Biochemist: The target is a bacterial DUF4258 domain-containing protein: MSDKAEPLHTIRALIEQKRYRIRIHAVQHMIKEGFTEDDIVSVMQSGRILENYHEEARCLILGYVTTAASSPTPLHVLCDHSNKDAVDIVTPYIPQKPWWRTETKRGRIQ

The starting nanobody, numbered sequentially along its chain, is: QVQLQESGGGLVQAGGSLRLSCAASGRTDSIYALGWFRQAPGKEREFVATVIIEDNNLVYADFVKGRFTLSRDNAKNMVYLQMNSLKPEDTAVYYCGALRITNDTWFRGLKWYWGQGTQVTVSS

A model of the two together, with the target as the first chain:
């Protein structure tokens, strides 16, 4: 049971306690792509793990955010949960071609 | 806690140039990024250009690269936007924006502060 527990439960508990850091690279994406810290938090709270990188204690979370244009926009958030006291927001971004064919499917085979 | 004052807007013919200025005052030591956004009537505010203060890294929106140049005067806490080859589509209120970090311990609580804006109107 516990061996199959996803890190998302722990990550969300930290997010609710405001125990997260936004790395500098994440801020650059926020500026260029027009989403906010609140958008990132929303994805962390209500999104789902799209990819789980066990060896690095990182995961890619997918959620959808609403801009003033009213269309839901997919947002990916790469986070690092290796620190038990806080989650790091490493790289949030709006998934785009050619790297992503859709918000759930990569454009290249791993 | 940071005040931003824009100037330099106006009316210009297509193909013309304008230079916008922004003076930052107050808690300027906590500013992470300083730059320009714009908002046309009925549209969202959109990113134009910023400088990341820590490493003096200039970041431009794709639509303005090559036409607009951001520059900075560190001694005076000023940023400038030189806008060349202006198009009617550039018509908007241009806002100076400063991104502050309000919680240094956790590097979060990122908040934008805005000036009152300066109107740029490009006629065809």
């Amino acid at each position: 049971m516990s061996d199959k527990a996803e890190p998302l439960h722990t990550i969300r508990a930290l997010i609710e306690q405001k125990r997260y850091r936004i790395r500098i690279h994440a801020v650059q994406h926020m500026i260029k792509e027009g989403f906010t810290e609140d958008d990132i938090v929303s994805v962390m709270q209500s999104g789902r793990i799209l990819e789980n990188y066990h060896e690095e204690a990182r995961c890619l979370i997918l959620g959808y955010v609403t801009t003033a244009a009213s269309s839901p926009t997919p947002l990916h958030v790469l986070c690092d949960h290796s620190n038990k006291d806080a989650v790091d927001i490493v790289t949030p971004y709006i998934p785009q071609k050619p790297w992503w064919r859709t918000e759930t499917k990569r454009g290249r085979i791993q | 806690q940071v005040q931003l004052q824009e100037s330099g807007g106006g009316l210009v013919q297509a193909g013309g140039s304008l230079r916008l200025s922004c003076a930052a005052s107050g808690r300027t030591d906590s500013i992470y990024a300083l730059g320009w956004f714009r908002q046309a009537p009925g549209k969202e505010r959109e990113f134009v250009a910023t400088v990341i203060i820590e490493d003096n890294n200039l970041v431009y929106a794709d639509f303005v690269k090559g036409r607009f140049t951001l520059s900075r005067d560190n001694a005076k806490n000023m940023v400038y936007l030189q806008m060349n080859s202006l198009k009617p589509e550039d018509t908007a209120v241009y806002y100076c924006g400063a991104l502050r970090i309000t919680n240094d311990t956790w590097f979060r609580g990122l908040k934008w502060y805005w000036g009152q804006g300066t109107q740029v109107t490009v006629s065809s």

Structural biologist: All structures and binding outcomes here are computed, not measured.

Biochemist: The first step is L99F in the binder's CDR3, where leucine rests against the target's helix residue I31. Does it improve binding, or is it a liability?

Structural biologist: It's a predicted liability. No reliable pose emerges, so I can only suggest that the rigid ring is awkward in the space leucine fills.

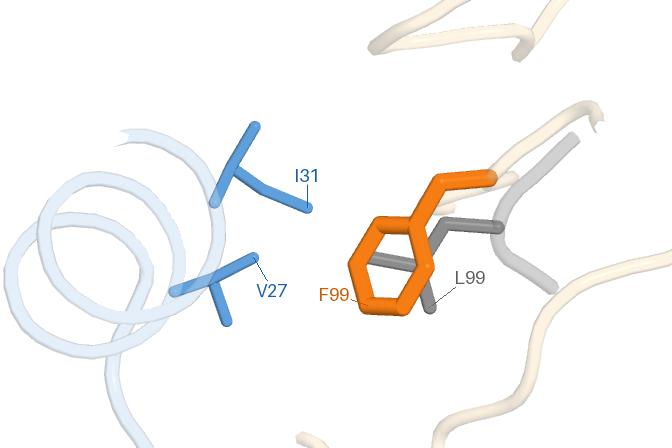
L99F near target V27 and I31, with the old side chain gray, the new one orange and target residues blue. Throughout, dashed lines are the polar contacts of just the one model drawn; the text follows the consensus of the predictions, so the two can differ.

Biochemist: Next come L99N, F107I and L110N together. In the target, L99 touches I31, F107 touches I24, and L110 meets I22 and M30 while its backbone hydrogen-bonds to E37. Would this variant be preferred over the parent sequence?

Structural biologist: No, the parent is predicted to bind better, and the variant's placement is uncertain. Polar asparagines may suit this greasy surface poorly, but no single replacement can be blamed.

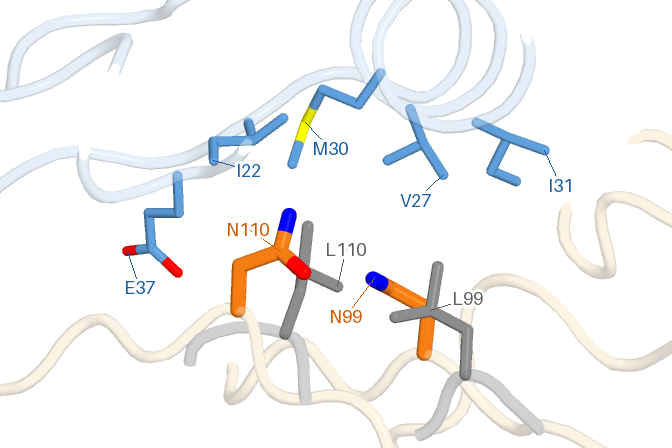
L110N and L99N with target I22, V27, M30, I31 and E37.

Biochemist: V59 in CDR2 lies against target K32. Does V59W improve binding?

Structural biologist: No, it's roughly neutral in the prediction. Tryptophan spreads over target Q28, I31 and K32, so there seems to be room, but covering more helix brings no clear return. Valine stays.

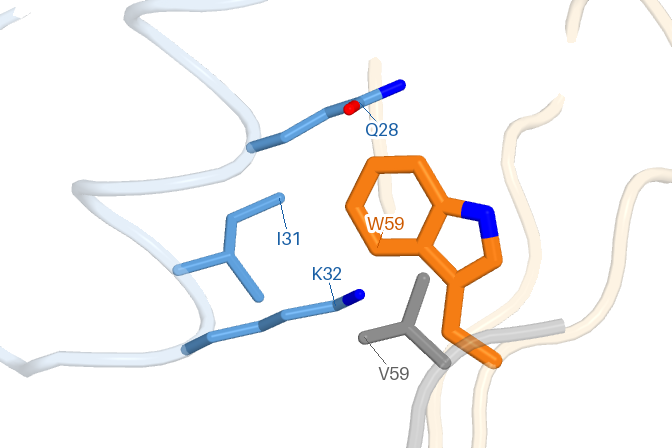
V59W with target Q28, I31 and K32.

Biochemist: Now D104P, W106T and F107L, all in CDR3. D104 has no lasting contact, W106 touches target R19 and A86, and F107 touches target I24. If built, would this variant beat the parent?

Structural biologist: Most likely yes, by a large predicted margin, and it becomes the parent sequence. T106 lies against target R21 and forms a backbone-to-backbone hydrogen bond with I22. L107 nestles among target I22, R23, I24 and V27, and binder R108 also reaches I22. P104 makes no steady contact, though proline could stiffen the loop. I infer that CDR3 sits better along the target's strand, with credit belonging to the set.

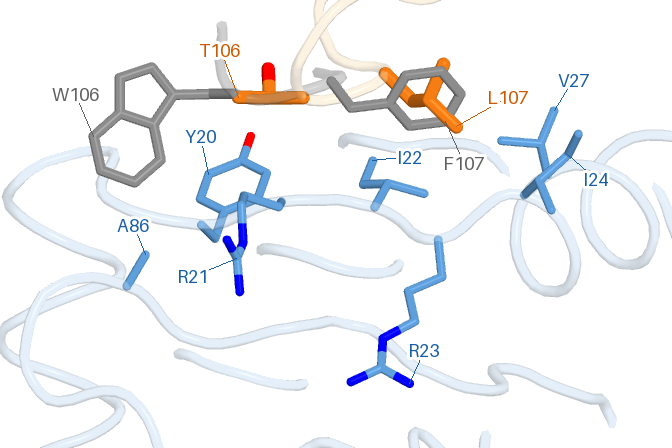
W106T and F107L with target Y20 through I24, V27 and A86.

Biochemist: Binder L110 now touches target M30 and keeps its backbone bond to E37. Is binding up, down or flat after L110Y?

Structural biologist: Down, by prediction. Tyrosine contacts target V27, M30 and E37, and binder Y32 picks up I24, but the backbone bond disappears. The ring may push the loop out of position.

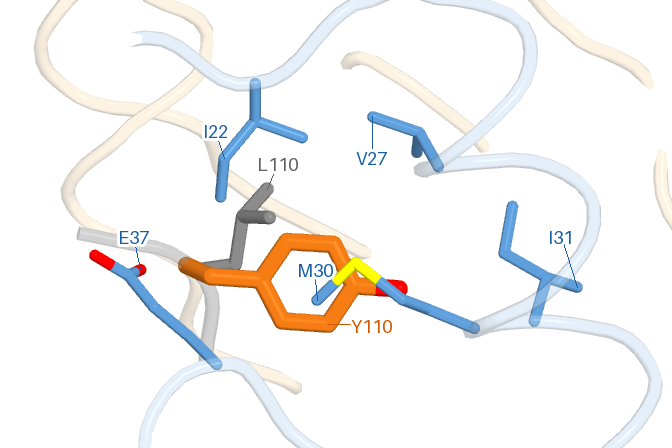
L110Y with target I22, V27, M30, I31 and E37.

Biochemist: At that same leucine beside target M30 and E37, does L110V help or hurt?

Structural biologist: It's predicted to hurt badly. Valine retains both the M30 contact and the backbone bond, and binder Y32 again gains target I24, so the contacts don't explain the drop. Perhaps a shorter side chain, branched next to the backbone, fills the space poorly.

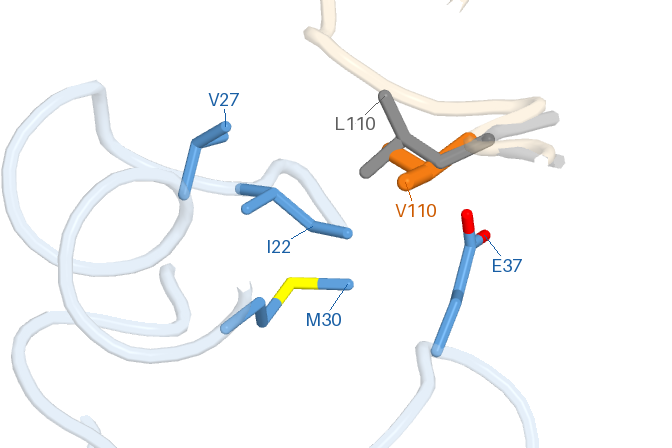
L110V with target I22, V27, M30 and E37.

Biochemist: Binder T106 touches target R21 and pairs backbones with I22. Is T106Y an improvement or a liability?

Structural biologist: A predicted improvement, and it's carried forward. Tyrosine keeps both interactions, while binder R108 loses its touch on target I22. The gain isn't obvious from that, although an aromatic face could lie against the arginine more fully than threonine does.

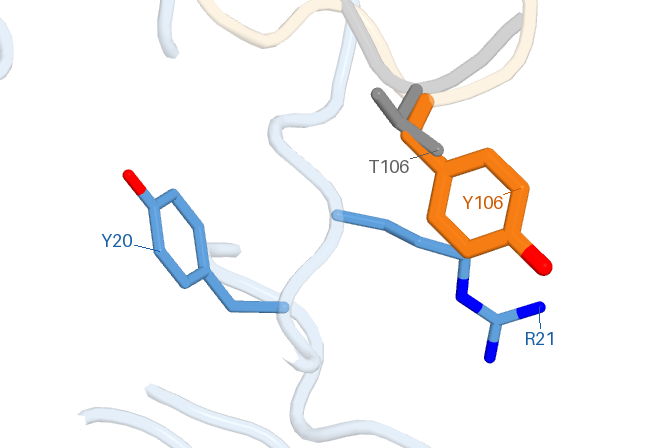
T106Y with target Y20 and R21.

Biochemist: I52 in CDR2 only grazes target Q28. Would I52M be preferred over the parent?

Structural biologist: No, neither is predicted to bind better. The flexible methionine reaches target I31, but several binder residues already cover it, so another may add little. Isoleucine remains.

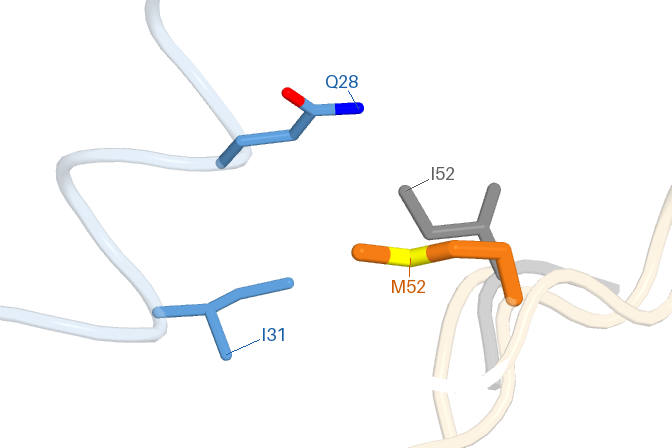
I52M with target Q28 and I31.

Biochemist: This step combines Y32M, L99D and R108V. Y32 in CDR1 touches target V27, and L99 touches I31. R108 lies along target K18 and Y20, hydrogen-bonding to the K18 backbone. Does the combination improve binding?

Structural biologist: No, predicted binding is far worse, with no dependable pose. Aspartate would put a charge against a hydrophobic helix face, and valine lacks arginine's reach and side-chain donors. Either could matter, as could losing the tyrosine ring.

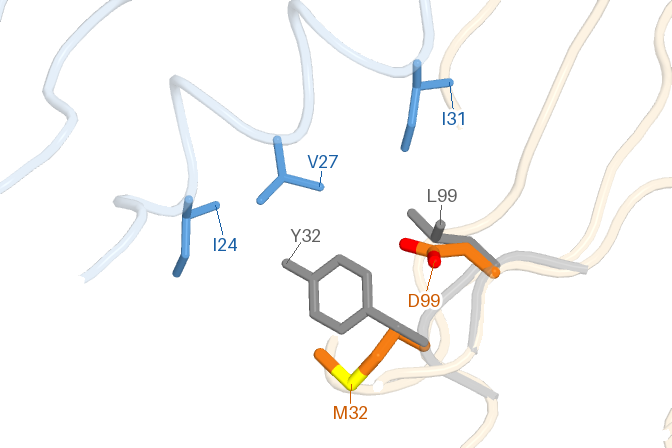
Y32M and L99D, laid onto the earlier design's pose, with target I24, V27 and I31.

Biochemist: Binder L107 sits among target I22, R23, I24 and V27. Would an L107M variant beat the parent?

Structural biologist: Probably not; it's expected to fall short. Methionine keeps the three hydrophobic partners but loses R23, and binder L110 gains target I22. That suggests the loop residue R23 matters here, and that hydrophobicity alone isn't enough.

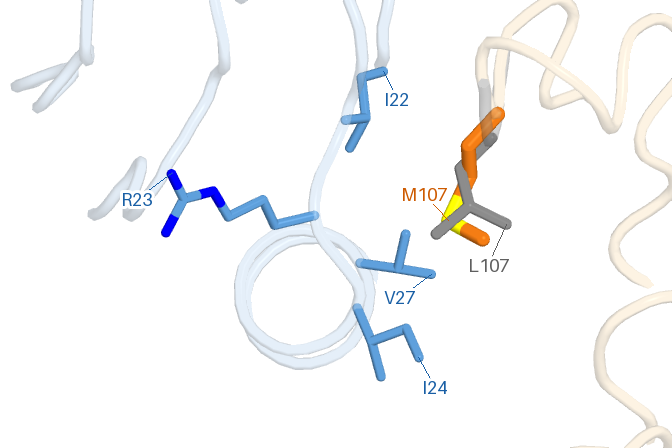
L107M with target I22, R23, I24 and V27.

Biochemist: Take L99F, Y106R and L110W together. On the target, L99 meets I31, Y106 meets R21 and the I22 backbone, and L110 meets M30 and E37. Up, down or flat?

Structural biologist: The prediction is down. F99 covers target V27, M30 and I31, and W110 trades M30 for I22 and V27 while holding the E37 bond. R106 merely brushes target Y20 and R21. Binder L107 takes over the R21 contact and the I22 backbone bond, giving up its packing against I22, R23 and I24. The loop appears to slip, perhaps through added bulk or repulsion between arginines, but the causes can't be separated.

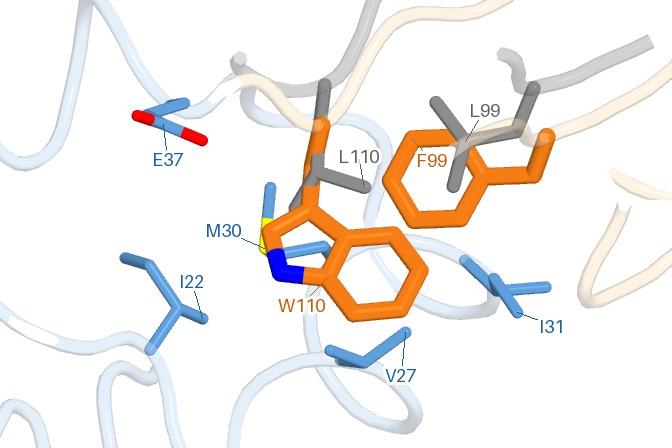
L110W and L99F with target I22, V27, M30, I31 and E37.

Biochemist: Binder Y32 leans on target V27. Does Y32F help or hurt?

Structural biologist: Neither, in the model. Phenylalanine keeps V27 and adds target I24, which suggests the hydroxyl is dispensable. The parent keeps its tyrosine.

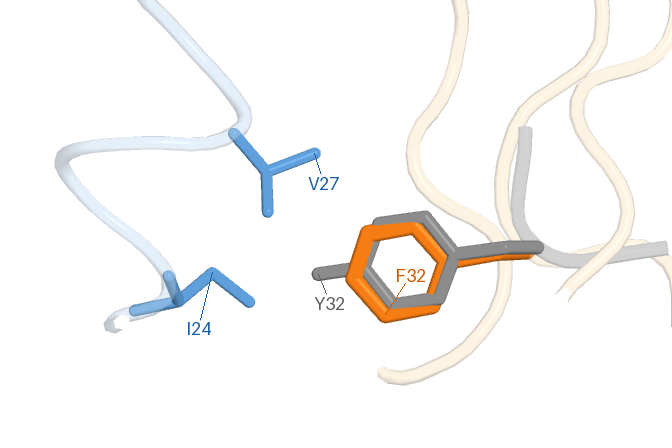
Y32F with target I24 and V27.

Biochemist: Back to binder L110, with its target M30 contact and backbone bond to E37. Is L110I an improvement or a liability?

Structural biologist: A liability, as predicted binding falls. Isoleucine preserves both interactions and adds target I22, while binder Y32 gains I24 and I31. Those contacts don't account for a loss. Since isoleucine and valine both branch next to the backbone, I suspect leucine's particular shape matters.

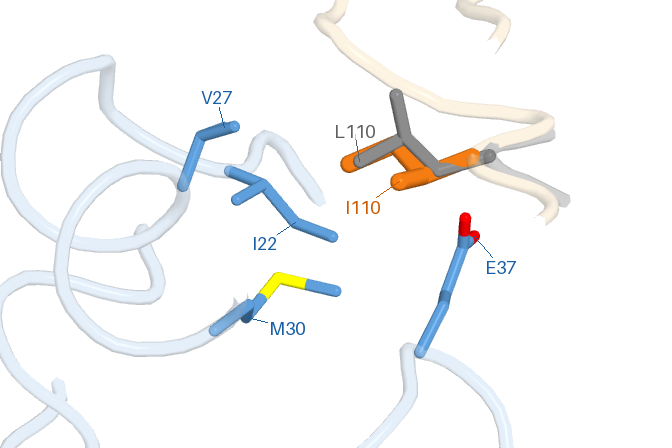
L110I with target I22, V27, M30 and E37.

Biochemist: Binder R108 rests on target K18 and Y20 and hydrogen-bonds to the K18 backbone. Would R108W be preferred over the parent?

Structural biologist: No, the parent is predicted to bind far better. Tryptophan makes the same contacts, hydrogen bond included, so they leave the result unexplained. Arginine's flexibility may count, or its positive charge, with target E37 nearby.

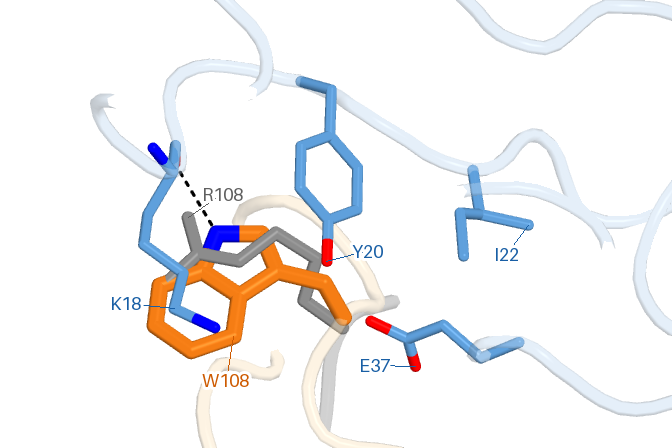
R108W with target K18, Y20, I22 and E37.

Biochemist: D55 in CDR2 has no consistent contact with the target. Does D55N improve binding?

Structural biologist: No, it's modelled as roughly neutral. Asparagine finds no steady partner either, so the charge here probably matters little. Aspartate is retained.

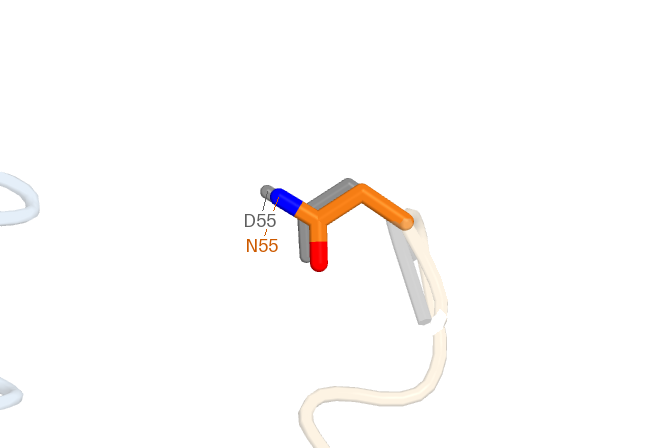
D55N, with no target residue close enough to be drawn.

Biochemist: L107F puts the starting ring back where leucine meets target I22, R23, I24 and V27. Would that beat the parent?

Structural biologist: Probably not; predicted binding is weaker. Like methionine, phenylalanine keeps I22, I24 and V27 but misses R23. The backbone bond to target I22 passes from binder Y106 to F107, binder T50 loses target I31, and L110 gains I22. The ring seems to unsettle the loop's alignment, which hints that F107L contributed to the earlier combined gain.

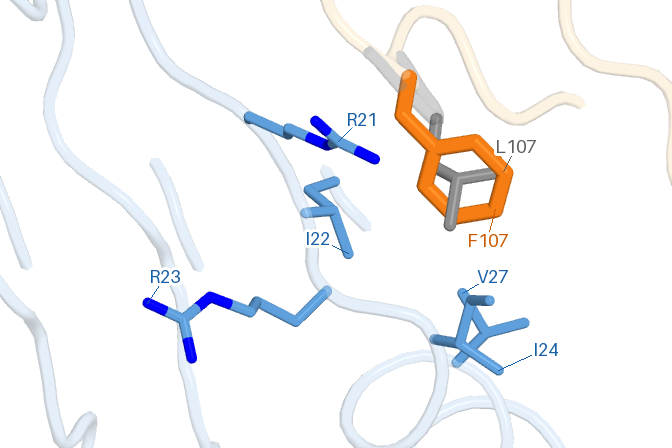
L107F with target R21 through I24 and V27.

Biochemist: Now T50V, Y106H and R108L. T50 in CDR2 touches target I31, Y106 engages R21 and the I22 backbone, and R108 holds K18 and Y20. Up, down or flat?

Structural biologist: Down, as computed. V50 and H106 keep their predecessors' contacts. L108 lies against target Y20 and I22 but loses K18 and its hydrogen bond. That loss is a plausible cause, though the other replacements may share the blame.

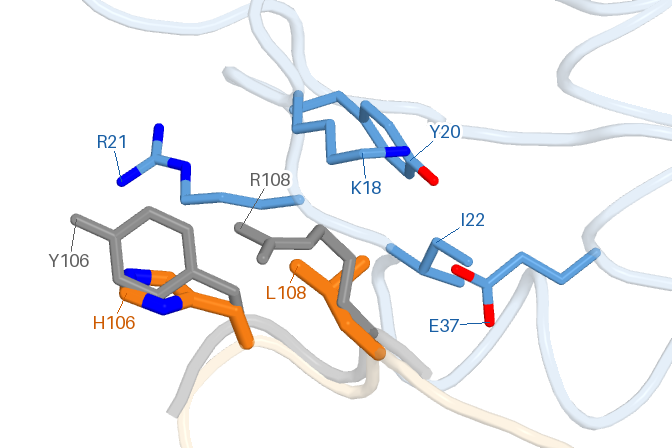
R108L and Y106H with target K18, Y20, R21, I22 and E37.

Biochemist: Does L107R help or hurt, given that the leucine is surrounded by target I22, R23, I24 and V27?

Structural biologist: It helps in the prediction, and it's kept. Arginine retains all those partners and adds a hydrogen bond to the I22 backbone. In CDR2, I52 now packs against target Q28 and I31, and E54 reaches I24. Arginine's long aliphatic stem probably stands in for leucine while its polar end donates the bond, despite the like charge of target R23.

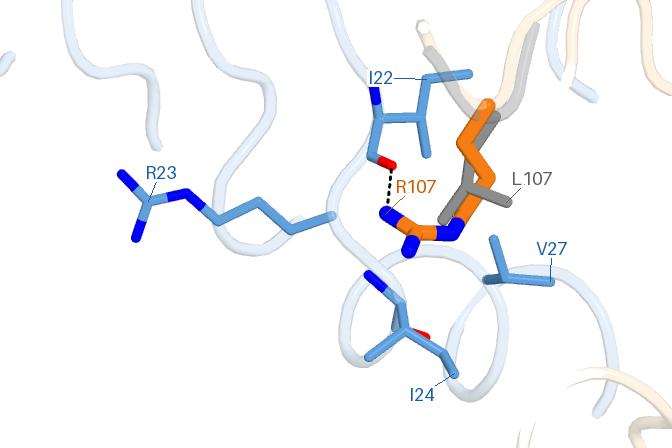
L107R with target I22, R23, I24 and V27.

Biochemist: Which design comes out best overall?

Structural biologist: That one, which carries D104P, W106Y and F107R relative to the start. It's predicted to bind far better, with a confidently modelled interface. Its sequence is: QVQLQESGGGLVQAGGSLRLSCAASGRTDSIYALGWFRQAPGKEREFVATVIIEDNNLVYADFVKGRFTLSRDNAKNMVYLQMNSLKPEDTAVYYCGALRITNPTYRRGLKWYWGQGTQVTVSS

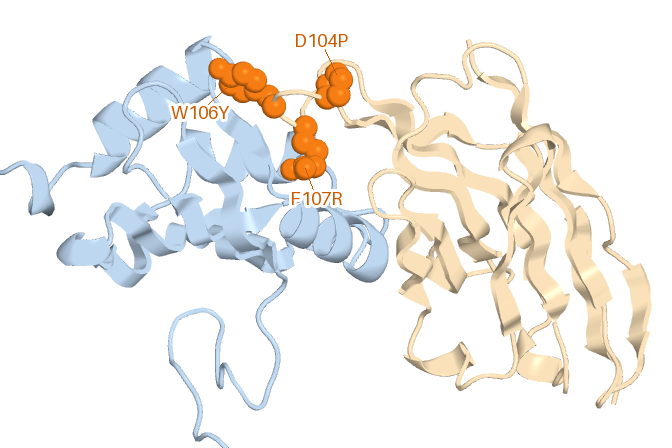
The final complex, with the target pale blue, the binder pale orange and side chains that differ from the start as orange spheres.

Biochemist: So what does this target want from a binder?

Structural biologist: The predictions favor a CDR3 that follows the target's Y20 to I22 strand and turns onto the neighboring helix. At binder 106 they favor tyrosine, lying against target Y20 and R21 and pairing backbones with I22. At 107 arginine does best, then leucine, both reaching target R23 as well as I22, I24 and V27. They favor arginine at 108, bonded to the target's K18 backbone, and leucine at 110 against M30, with the backbones of binder 109 and 110 bonding to E37.

Around target V27, I31 and K32, the model shows a mostly hydrophobic cover from binder Y32, F47, T50, I52, V59, L99 and W112, while framework E44 holds the target's A68 and A69 loop. The single replacements tried at binder 32, 52, 55 and 59 make little predicted difference.

The predictions argue against phenylalanine at 99, methionine or phenylalanine at 107, tryptophan at 108, and valine, isoleucine or tyrosine at 110. Polar residues at 99 also look risky, though they appear only in combinations. Extra contacts alone are a poor guide here; shape and backbone hydrogen bonding seem to count for more.